# Reading an antibody interface with a Cyanovirin-N domain protein

The target is a Cyanovirin-N domain-containing protein from Pseudogymnoascus.

Target sequence: MKFSTLSLLSLAAFSSPALACVQFRLGFNLNANRINAALTDIGNQKCQLHDKFFSVVGSGYETWVYLSCVSGYEAGIYLATGEVKYKYGSFEGSFGTTQTITDDESIWSANVWGC

Starting antibody Fv, numbered sequentially along each chain: VH: EVQLVESGGGLVQPGGSLRLSCAASGFTFSSLAMNWVRQAPGKGLEWVGEILYEEDDYTTHYAESVKGRFTISRDDSKNSLYLQMNSLKTEDTAVYYCARFINIPPIQPGGKLPRDPWGQGTTVTVSS VL: DIVMTQTPLSLSVTPGQPASISCKSSQSLVSKEGYSFLNWVLQKPGQSPQRLIYEASNLLSGVPDRFSGSGSGTDFTLKISRVEAEDVGVYYCMQIYQLYTFGQGTKLEIK

Computed backbone of the complex, before any changes:
């Protein structure tokens, strides 16, 4: 899975939907090395990870974590910065996340583009 | 609550053997790397070794001072960590702690880290 | 192996006064992404060690705000802005970049 250079796609002049609400959440269970993640686009889940083992021993945070997406969609997060890249069709977008850490979990979350 | 409880310390003669245990609770033991750390009387902390998890073939690493003499193992069905110490020397006299050193991703501004407790330690004395 | 060197090894401080502890590593502990693989650990008298600071500057939950950490590369500092009696103990820096190594420890006492 490859992402091209970060770019914002202009909205089509034919009044395609504005960038709609995209919601992202990834939880890394600090007590189990497990990841659960979801990305929804206009209330429809497009990408996920379910209880995926992820070892971050050493510099593992310096790689992209890719979600499993429905056909035609791609999404990943760079945990070291919290940057999410999201692509479908000719659309490519990126956004940052807020990191919240509890006793049990590190959570990266964002609501963007109309959320 | 995360808890780690060491046991199995005692008095042993040089050249002897001893096996330490650490009972873990409050987390998914099988998924985390586990460590042994020791502290000789009146001295600082010294890392002894680590054992990873099944996903990395239970790979172990040791400090040079104990390599070849100490063996770390774990039994995930019992939530237990072990340290087998062979060919003991007087310089192995220490309090031995088990610990998990969780790998927390980089912290964005304003984040706070959870506590990650150590065990209370078990004392090993190697003396004639 | 990475060698960790602390200075001073002993520190006696009047209550309410600041304290500063230096830690130097034999090689950089910073990843290409800027992550500092340096922790600070406190062992209070008669207690097990406990981590105070992760990634050079991030306090663990429950650690008072008078503690702060700074530094990058090979040079790191722990500061206490106003030392209190409960702060006595031995402070260790610990690198986690390549396996694990502790500094020698700095004993903090109240004079």
């Amino acid at each position: 899975m490859k992402f091209s250079t970060l770019s914002l796609l202009s909205l089509a002049a034919f009044s395609s939907p504005a960038l709609a609400c995209v919601q992202f959440r990834l939880g890394f269970n600090l007590n189990a090395n497990r990841i659960n993640a979801a990305l929804t686009d206009i209330g429809n889940q497009k990408c996920q990870l379910h209880d995926k083992f992820f070892s971050v021993v050493g510099s593992g945070y310096e790689t992209w974590v890719y979600l499993s997406c429905v056909s035609g969609y791609e999404a990943g997060i760079y945990l070291a910065t919290g940057e999410v890249k999201y692509k479908y069709g000719s659309f490519e977008g990126s956004f940052g996340t807020t990191q919240t850490i509890t006793d049990d979990e590190s959570i990266w979350s964002a609501n963007v583009w109309g959320c | 609550e995360v808890q780690l409880v060491e046991s199995g310390g005692g008095l042993v003669q040089p050249g002897g053997s001893l096996r330490l245990s650490c009972a873990a609770s409050g987390f998914t033991f099988s998924s985390l790397a586990m460590n042994w750390v020791r502290q000789a009387p009146g001295k600082g902390l010294e890392w002894v070794g680590e054992i990873l998890y099944e996903e990395d073939d239970y790979t172990t690493h040791y400090a040079e001072s104990v390599k070849g003499r100490f063996t770390i193992s774990r039994d995930d069905s019992k939530n237990s960590l072990y340290l087998q110490m062979n060919s003991l020397k007087t310089e192995d006299t220490a309090v031995y702690y088990c610990a998990r050193f969780i790998n927390i991703p980089p912290i964005q501004p304003g984040g706070k880290l959870p506590r990650d407790p150590w065990g209370q330690g078990t004392t090993v004395t190697v003396s004639s | 192996d990475i060698v960790m060197t602390q200075t001073p090894l002993s520190l006696s401080v009047t209550p309410g006064q600041p304290a500063s502890i230096s830690c130097k590593s034999s090689q950089s502990l910073v990843s290409k992404e800027g992550y500092s693989f340096l922790n600070w650990v406190l062992q209070k008298p008669g207690q097990s060690p406990q981590r105070l600071i992760y990634e050079a500057s991030n306090l663990l939950s429950g650690v008072p705000d008078r503690f702060s950490g700074s530094g990058s590369g090979t040079d790191f500092t722990l500061k206490i802005s106003r030392v209190e009696a409960e702060d006595v103990g031995v402070y260790y820096c610990m690198q986690i970049y390549q396996l694990y190594t502790f500094g020698q420890g700095t004993k903090l006492e109240i004079k």

Every structure and binding effect described here is inferred by computation, not observed in an experiment.

## The heavy chain around target N31 and F53

What does heavy Y53L do to the strength of the complex? It is predicted to weaken it. In the starting design, our first incumbent, this CDR2 tyrosine rests against target F53 and S55 and hydrogen-bonds to S55. Leucine has neither the ring nor the hydroxyl, a plausible reason for the loss, though the variant has no reliable pose to confirm it.

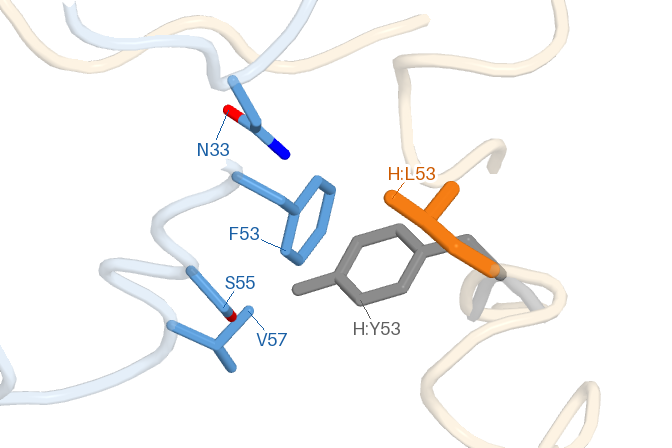
Heavy Y53L overlaid on the incumbent's pose, with the old side chain in gray, the new one in orange, and target N33, F53, S55 and V57 in blue. Throughout, dashed lines are the polar contacts of just the one model drawn; the discussion ignores those that don't recur across predictions.

What is your call on heavy R100Y: keep, cut or indifferent? Cut, since predicted binding worsens. The arginine, in CDR3, hydrogen-bonds to target N31. The variant cannot be placed with confidence, but a rigid tyrosine probably cannot offer a donor where the flexible arginine does.

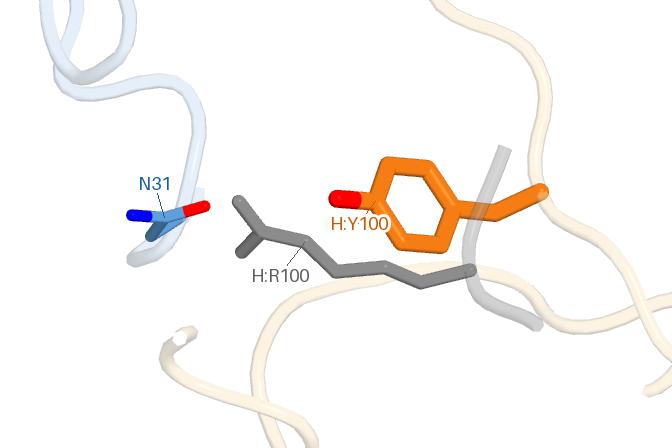
Heavy R100Y beside target N31.

Would you say heavy L32Y raises binding? It does not; the prediction is that it lowers it. This CDR1 leucine lies against target N31. A larger ring may crowd that target loop, although the variant's pose is too uncertain to show a clash.

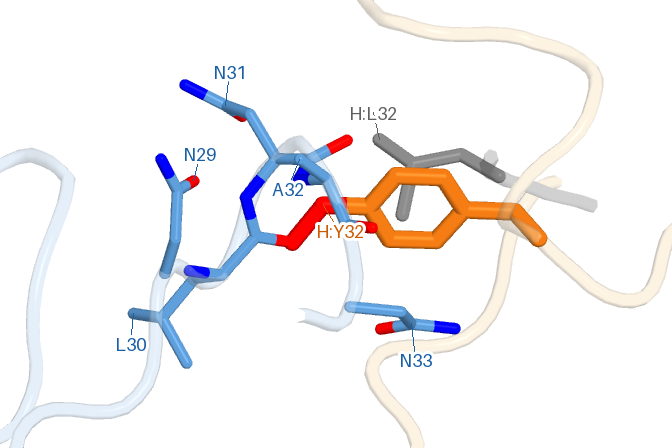
Heavy L32Y with target N29, L30, N31, A32 and N33.

What is heavy E55G likely to do to binding? It is expected to diminish it. The glutamate, in CDR2, forms a salt bridge with target R34 and leans on target F53. No dependable pose emerges for the variant, but glycine has no side chain to supply either contact and may also loosen the loop.

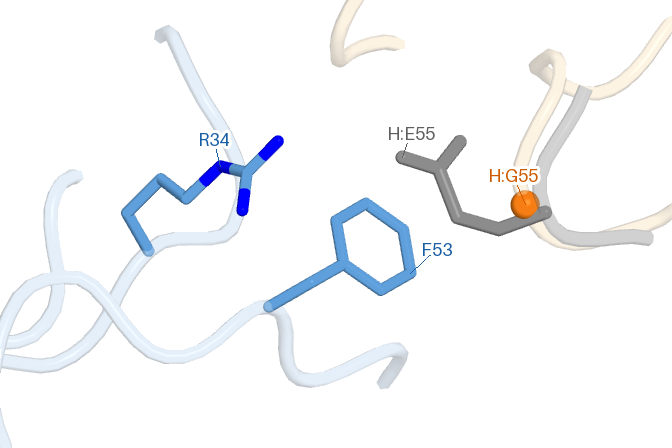
Heavy E55G overlaid on the incumbent's pose, with target R34 and F53.

Where does the heavy P114Q variant land relative to the incumbent? Below it in predicted binding. This CDR3 proline sits against target L30 and D103. Glutamine's placement is unresolved, but exchanging a compact ring for a flexible polar chain could cost both nonpolar contact and backbone restraint. The starting design remains the incumbent.

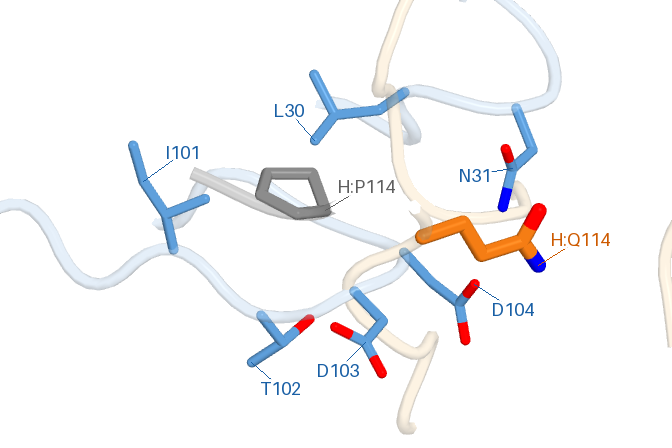
Heavy P114Q overlaid on the incumbent's pose, near target L30, N31 and D103.

## Light CDR1 and heavy CDR2

Up, down or flat: where does binding go after light Y35F? Up, in the prediction, and the mutation is carried forward. The tyrosine has no steady contact with the target, whereas phenylalanine settles against target A80. Nearby, light E33 gains a backbone hydrogen bond to target E62. Removing the hydroxyl probably makes the ring a better neighbor for alanine's methyl group.

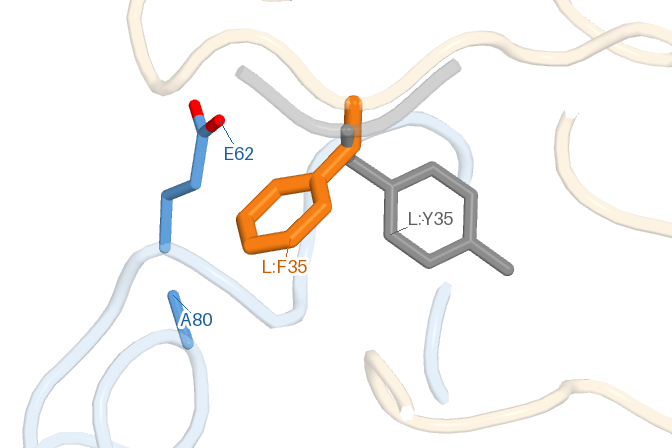
Light Y35F with target E62 and A80.

How does heavy E55L change the strength of the complex? It is predicted to weaken it greatly. Leucine could in principle take over the glutamate's contact with target F53, but not its salt bridge with target R34, and the variant finds no trustworthy pose. With glycine also losing here, charge or polarity may matter more than simply filling space.

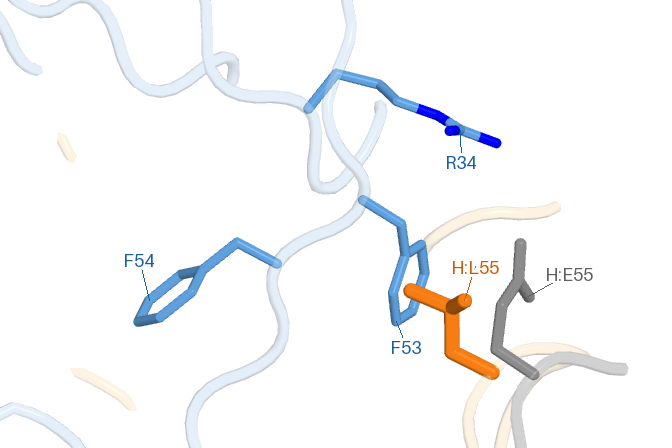
Heavy E55L overlaid on the incumbent's pose, with target R34, F53 and F54.

## The middle of heavy CDR3

Should heavy P106I be kept or cut, or does it make no difference? Keep it: predicted binding improves greatly, making this the incumbent. The proline touches target Y61 and A80 and makes a backbone hydrogen bond to target Q99. Isoleucine instead lies against target I101.

Its neighbors change partners too. Heavy I104 gains contact with target F28, and heavy P105 with target L79 and A80. Meanwhile heavy S31 stops packing against target A32, heavy I107 leaves target I101, and heavy N103 loses its backbone hydrogen bond to target Y61. Releasing proline's constraint may let the loop fit the nonpolar surface better, so the benefit need not come from the new side chain alone.

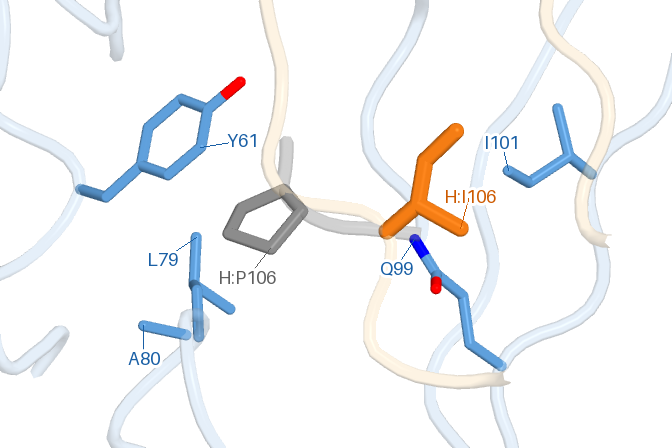
Heavy P106I with target Y61, L79, A80, Q99 and I101.

Does heavy Q108Y raise binding? No, it lowers computed binding sharply. In the incumbent, the glutamine lies along target T98 and Q99. A broad, stiff ring may fit these polar neighbors poorly, though the variant gives no firm pose in which to check.

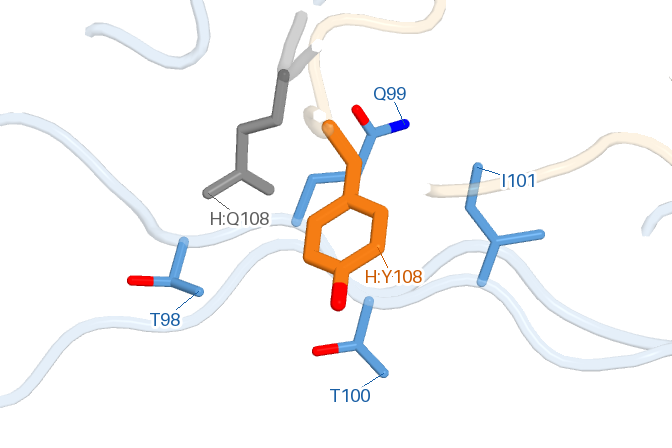
Heavy Q108Y with target T98, Q99, T100 and I101.

## Facing target Y78, N31 and Y61

What effect is light E33M likely to have on binding? A large loss is predicted. The glutamate nestles among target E62, Y78 and A80 and hydrogen-bonds to Y78. Methionine has similar reach but is a poor hydrogen-bond acceptor. Its position is uncertain, so the missing bond is a likely explanation and no more.

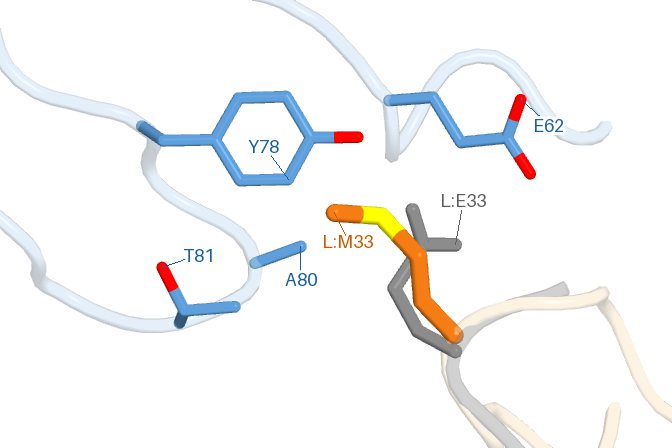
Light E33M overlaid on the incumbent's pose, with target E62, Y78, A80 and T81.

Where does light E33V stand against the incumbent? Far below it in modelled binding, again without a settled pose. Valine is short and branched, with nothing to replace the glutamate's bond to target Y78. Since long and short nonpolar side chains both fare badly, the polar end of glutamate appears important.

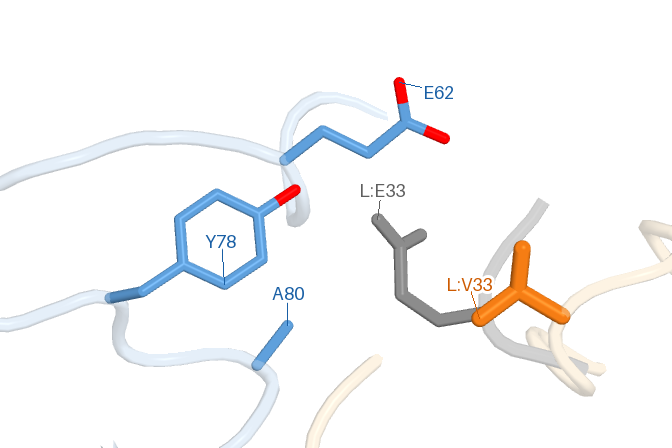
Light E33V overlaid on the incumbent's pose, with target E62, Y78 and A80.

Is binding up, down or flat when heavy R100Y is tried on the present incumbent? Far down, by prediction. The arginine still hydrogen-bonds to target N31, and the tyrosine variant again lacks a convincing pose. The gains elsewhere apparently do not make this arginine dispensable.

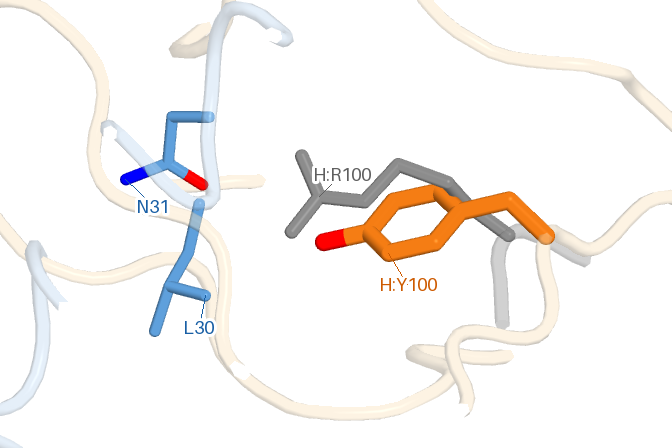
Heavy R100Y overlaid on the incumbent's pose, with target L30 and N31.

What does light F37Q do to the strength of the complex? It is predicted to strengthen it, and this step supplies the new incumbent. The CDR1 phenylalanine rests against target S59 and Y61, while glutamine makes a hydrogen bond to Y61. Both target residues carry hydroxyls, so an amide may suit this spot better than a nonpolar ring.

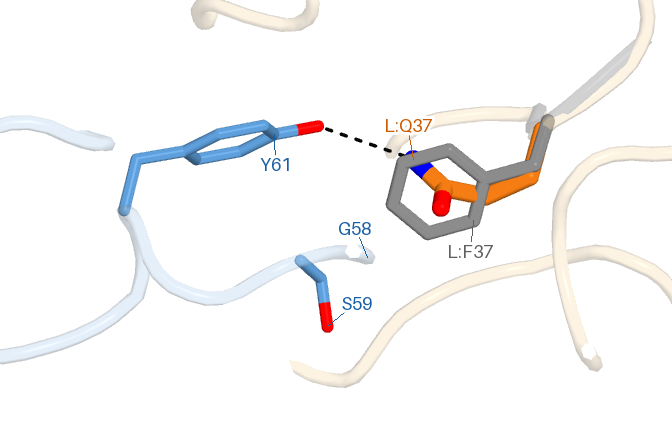
Light F37Q with target G58, S59 and Y61.

## Heavy CDR3 and the light framework

Keep, cut or indifferent: what is the call on heavy I104Q? Cut, because modelled binding worsens. Glutamine touches target F28 and L30 just as isoleucine does, while light E33 loses contact with target A80. Keeping the same neighbors does not ensure the same benefit: an amide beside nonpolar residues probably gives up water without gaining a hydrogen bond in return.

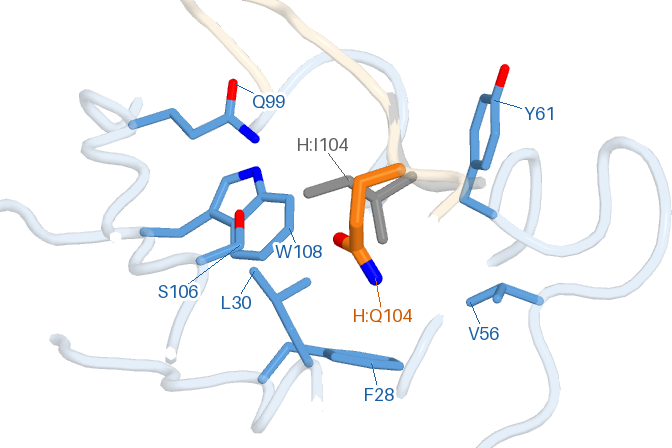
Heavy I104Q with target F28, L30, V56, Y61, Q99, S106 and W108.

Can heavy R100L raise binding? Not in the prediction, where it falls steeply. Leucine's side chain cannot reproduce the arginine's hydrogen bond to target N31, and no reliable arrangement is found. Together with the tyrosine steps, this suggests a need for arginine's reach and polar tip.

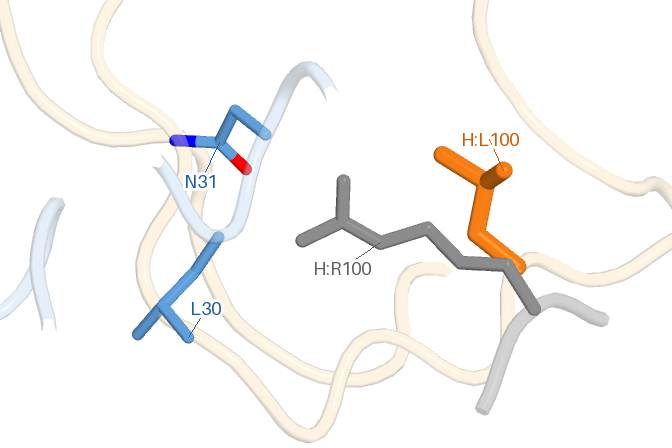
Heavy R100L overlaid on the incumbent's pose, with target L30 and N31.

What is light Y54W likely to do to binding? It is expected to diminish it, so the incumbent stays. This framework tyrosine only grazes target Y61, and tryptophan does the same. The contacts do not explain the loss.

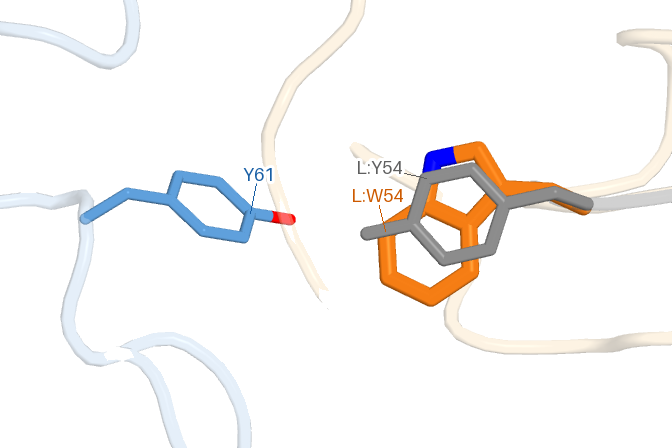
Light Y54W beside target Y61.

## The whole interface

The best design of the series carries light Y35F, heavy P106I and light F37Q. Its interface is confidently modelled, and its predicted binding ranks far above that of the start.

Final sequence: VH: EVQLVESGGGLVQPGGSLRLSCAASGFTFSSLAMNWVRQAPGKGLEWVGEILYEEDDYTTHYAESVKGRFTISRDDSKNSLYLQMNSLKTEDTAVYYCARFINIPIIQPGGKLPRDPWGQGTTVTVSS VL: DIVMTQTPLSLSVTPGQPASISCKSSQSLVSKEGFSQLNWVLQKPGQSPQRLIYEASNLLSGVPDRFSGSGSGTDFTLKISRVEAEDVGVYYCMQIYQLYTFGQGTKLEIK

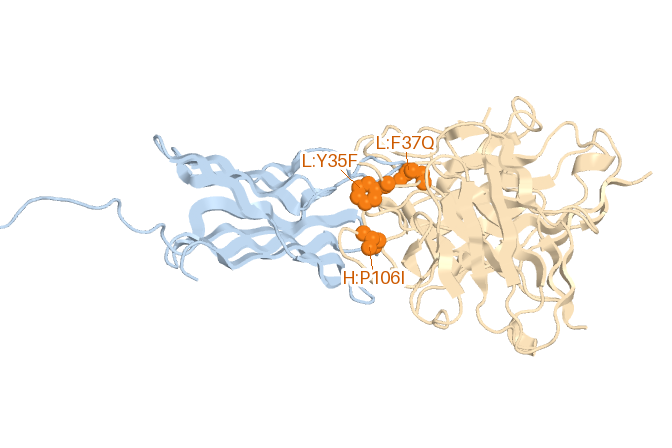
The final complex, with the target in pale blue, the binder in pale orange, and the side chains that differ from the start as orange spheres.

The predictions favor a heavy CDR3 that meets the target's nonpolar surface in kind, with heavy I104 on target F28 and L30, and heavy P114 also on L30. They prefer isoleucine to proline at heavy 106, perhaps for the sake of loop shape, since in the final model it is the neighboring P105 and I107 that hold target A80 and Q99. Light 35 does better as phenylalanine than as tyrosine beside target A80.

Around that surface, the predictions favor specific polar partners: heavy R100 for target N31, heavy Y53 for target S55, light E33 for target Y78, and light Q37 for target Y61. Glutamate is also preferred at heavy 55, although the final model shows it against target F53 without the earlier salt bridge.

The changes to avoid, by these predictions, are nonpolar replacements for those polar partners, glutamine at heavy 104 or 114, tyrosine at heavy 32, 100 or 108, and tryptophan at light 54.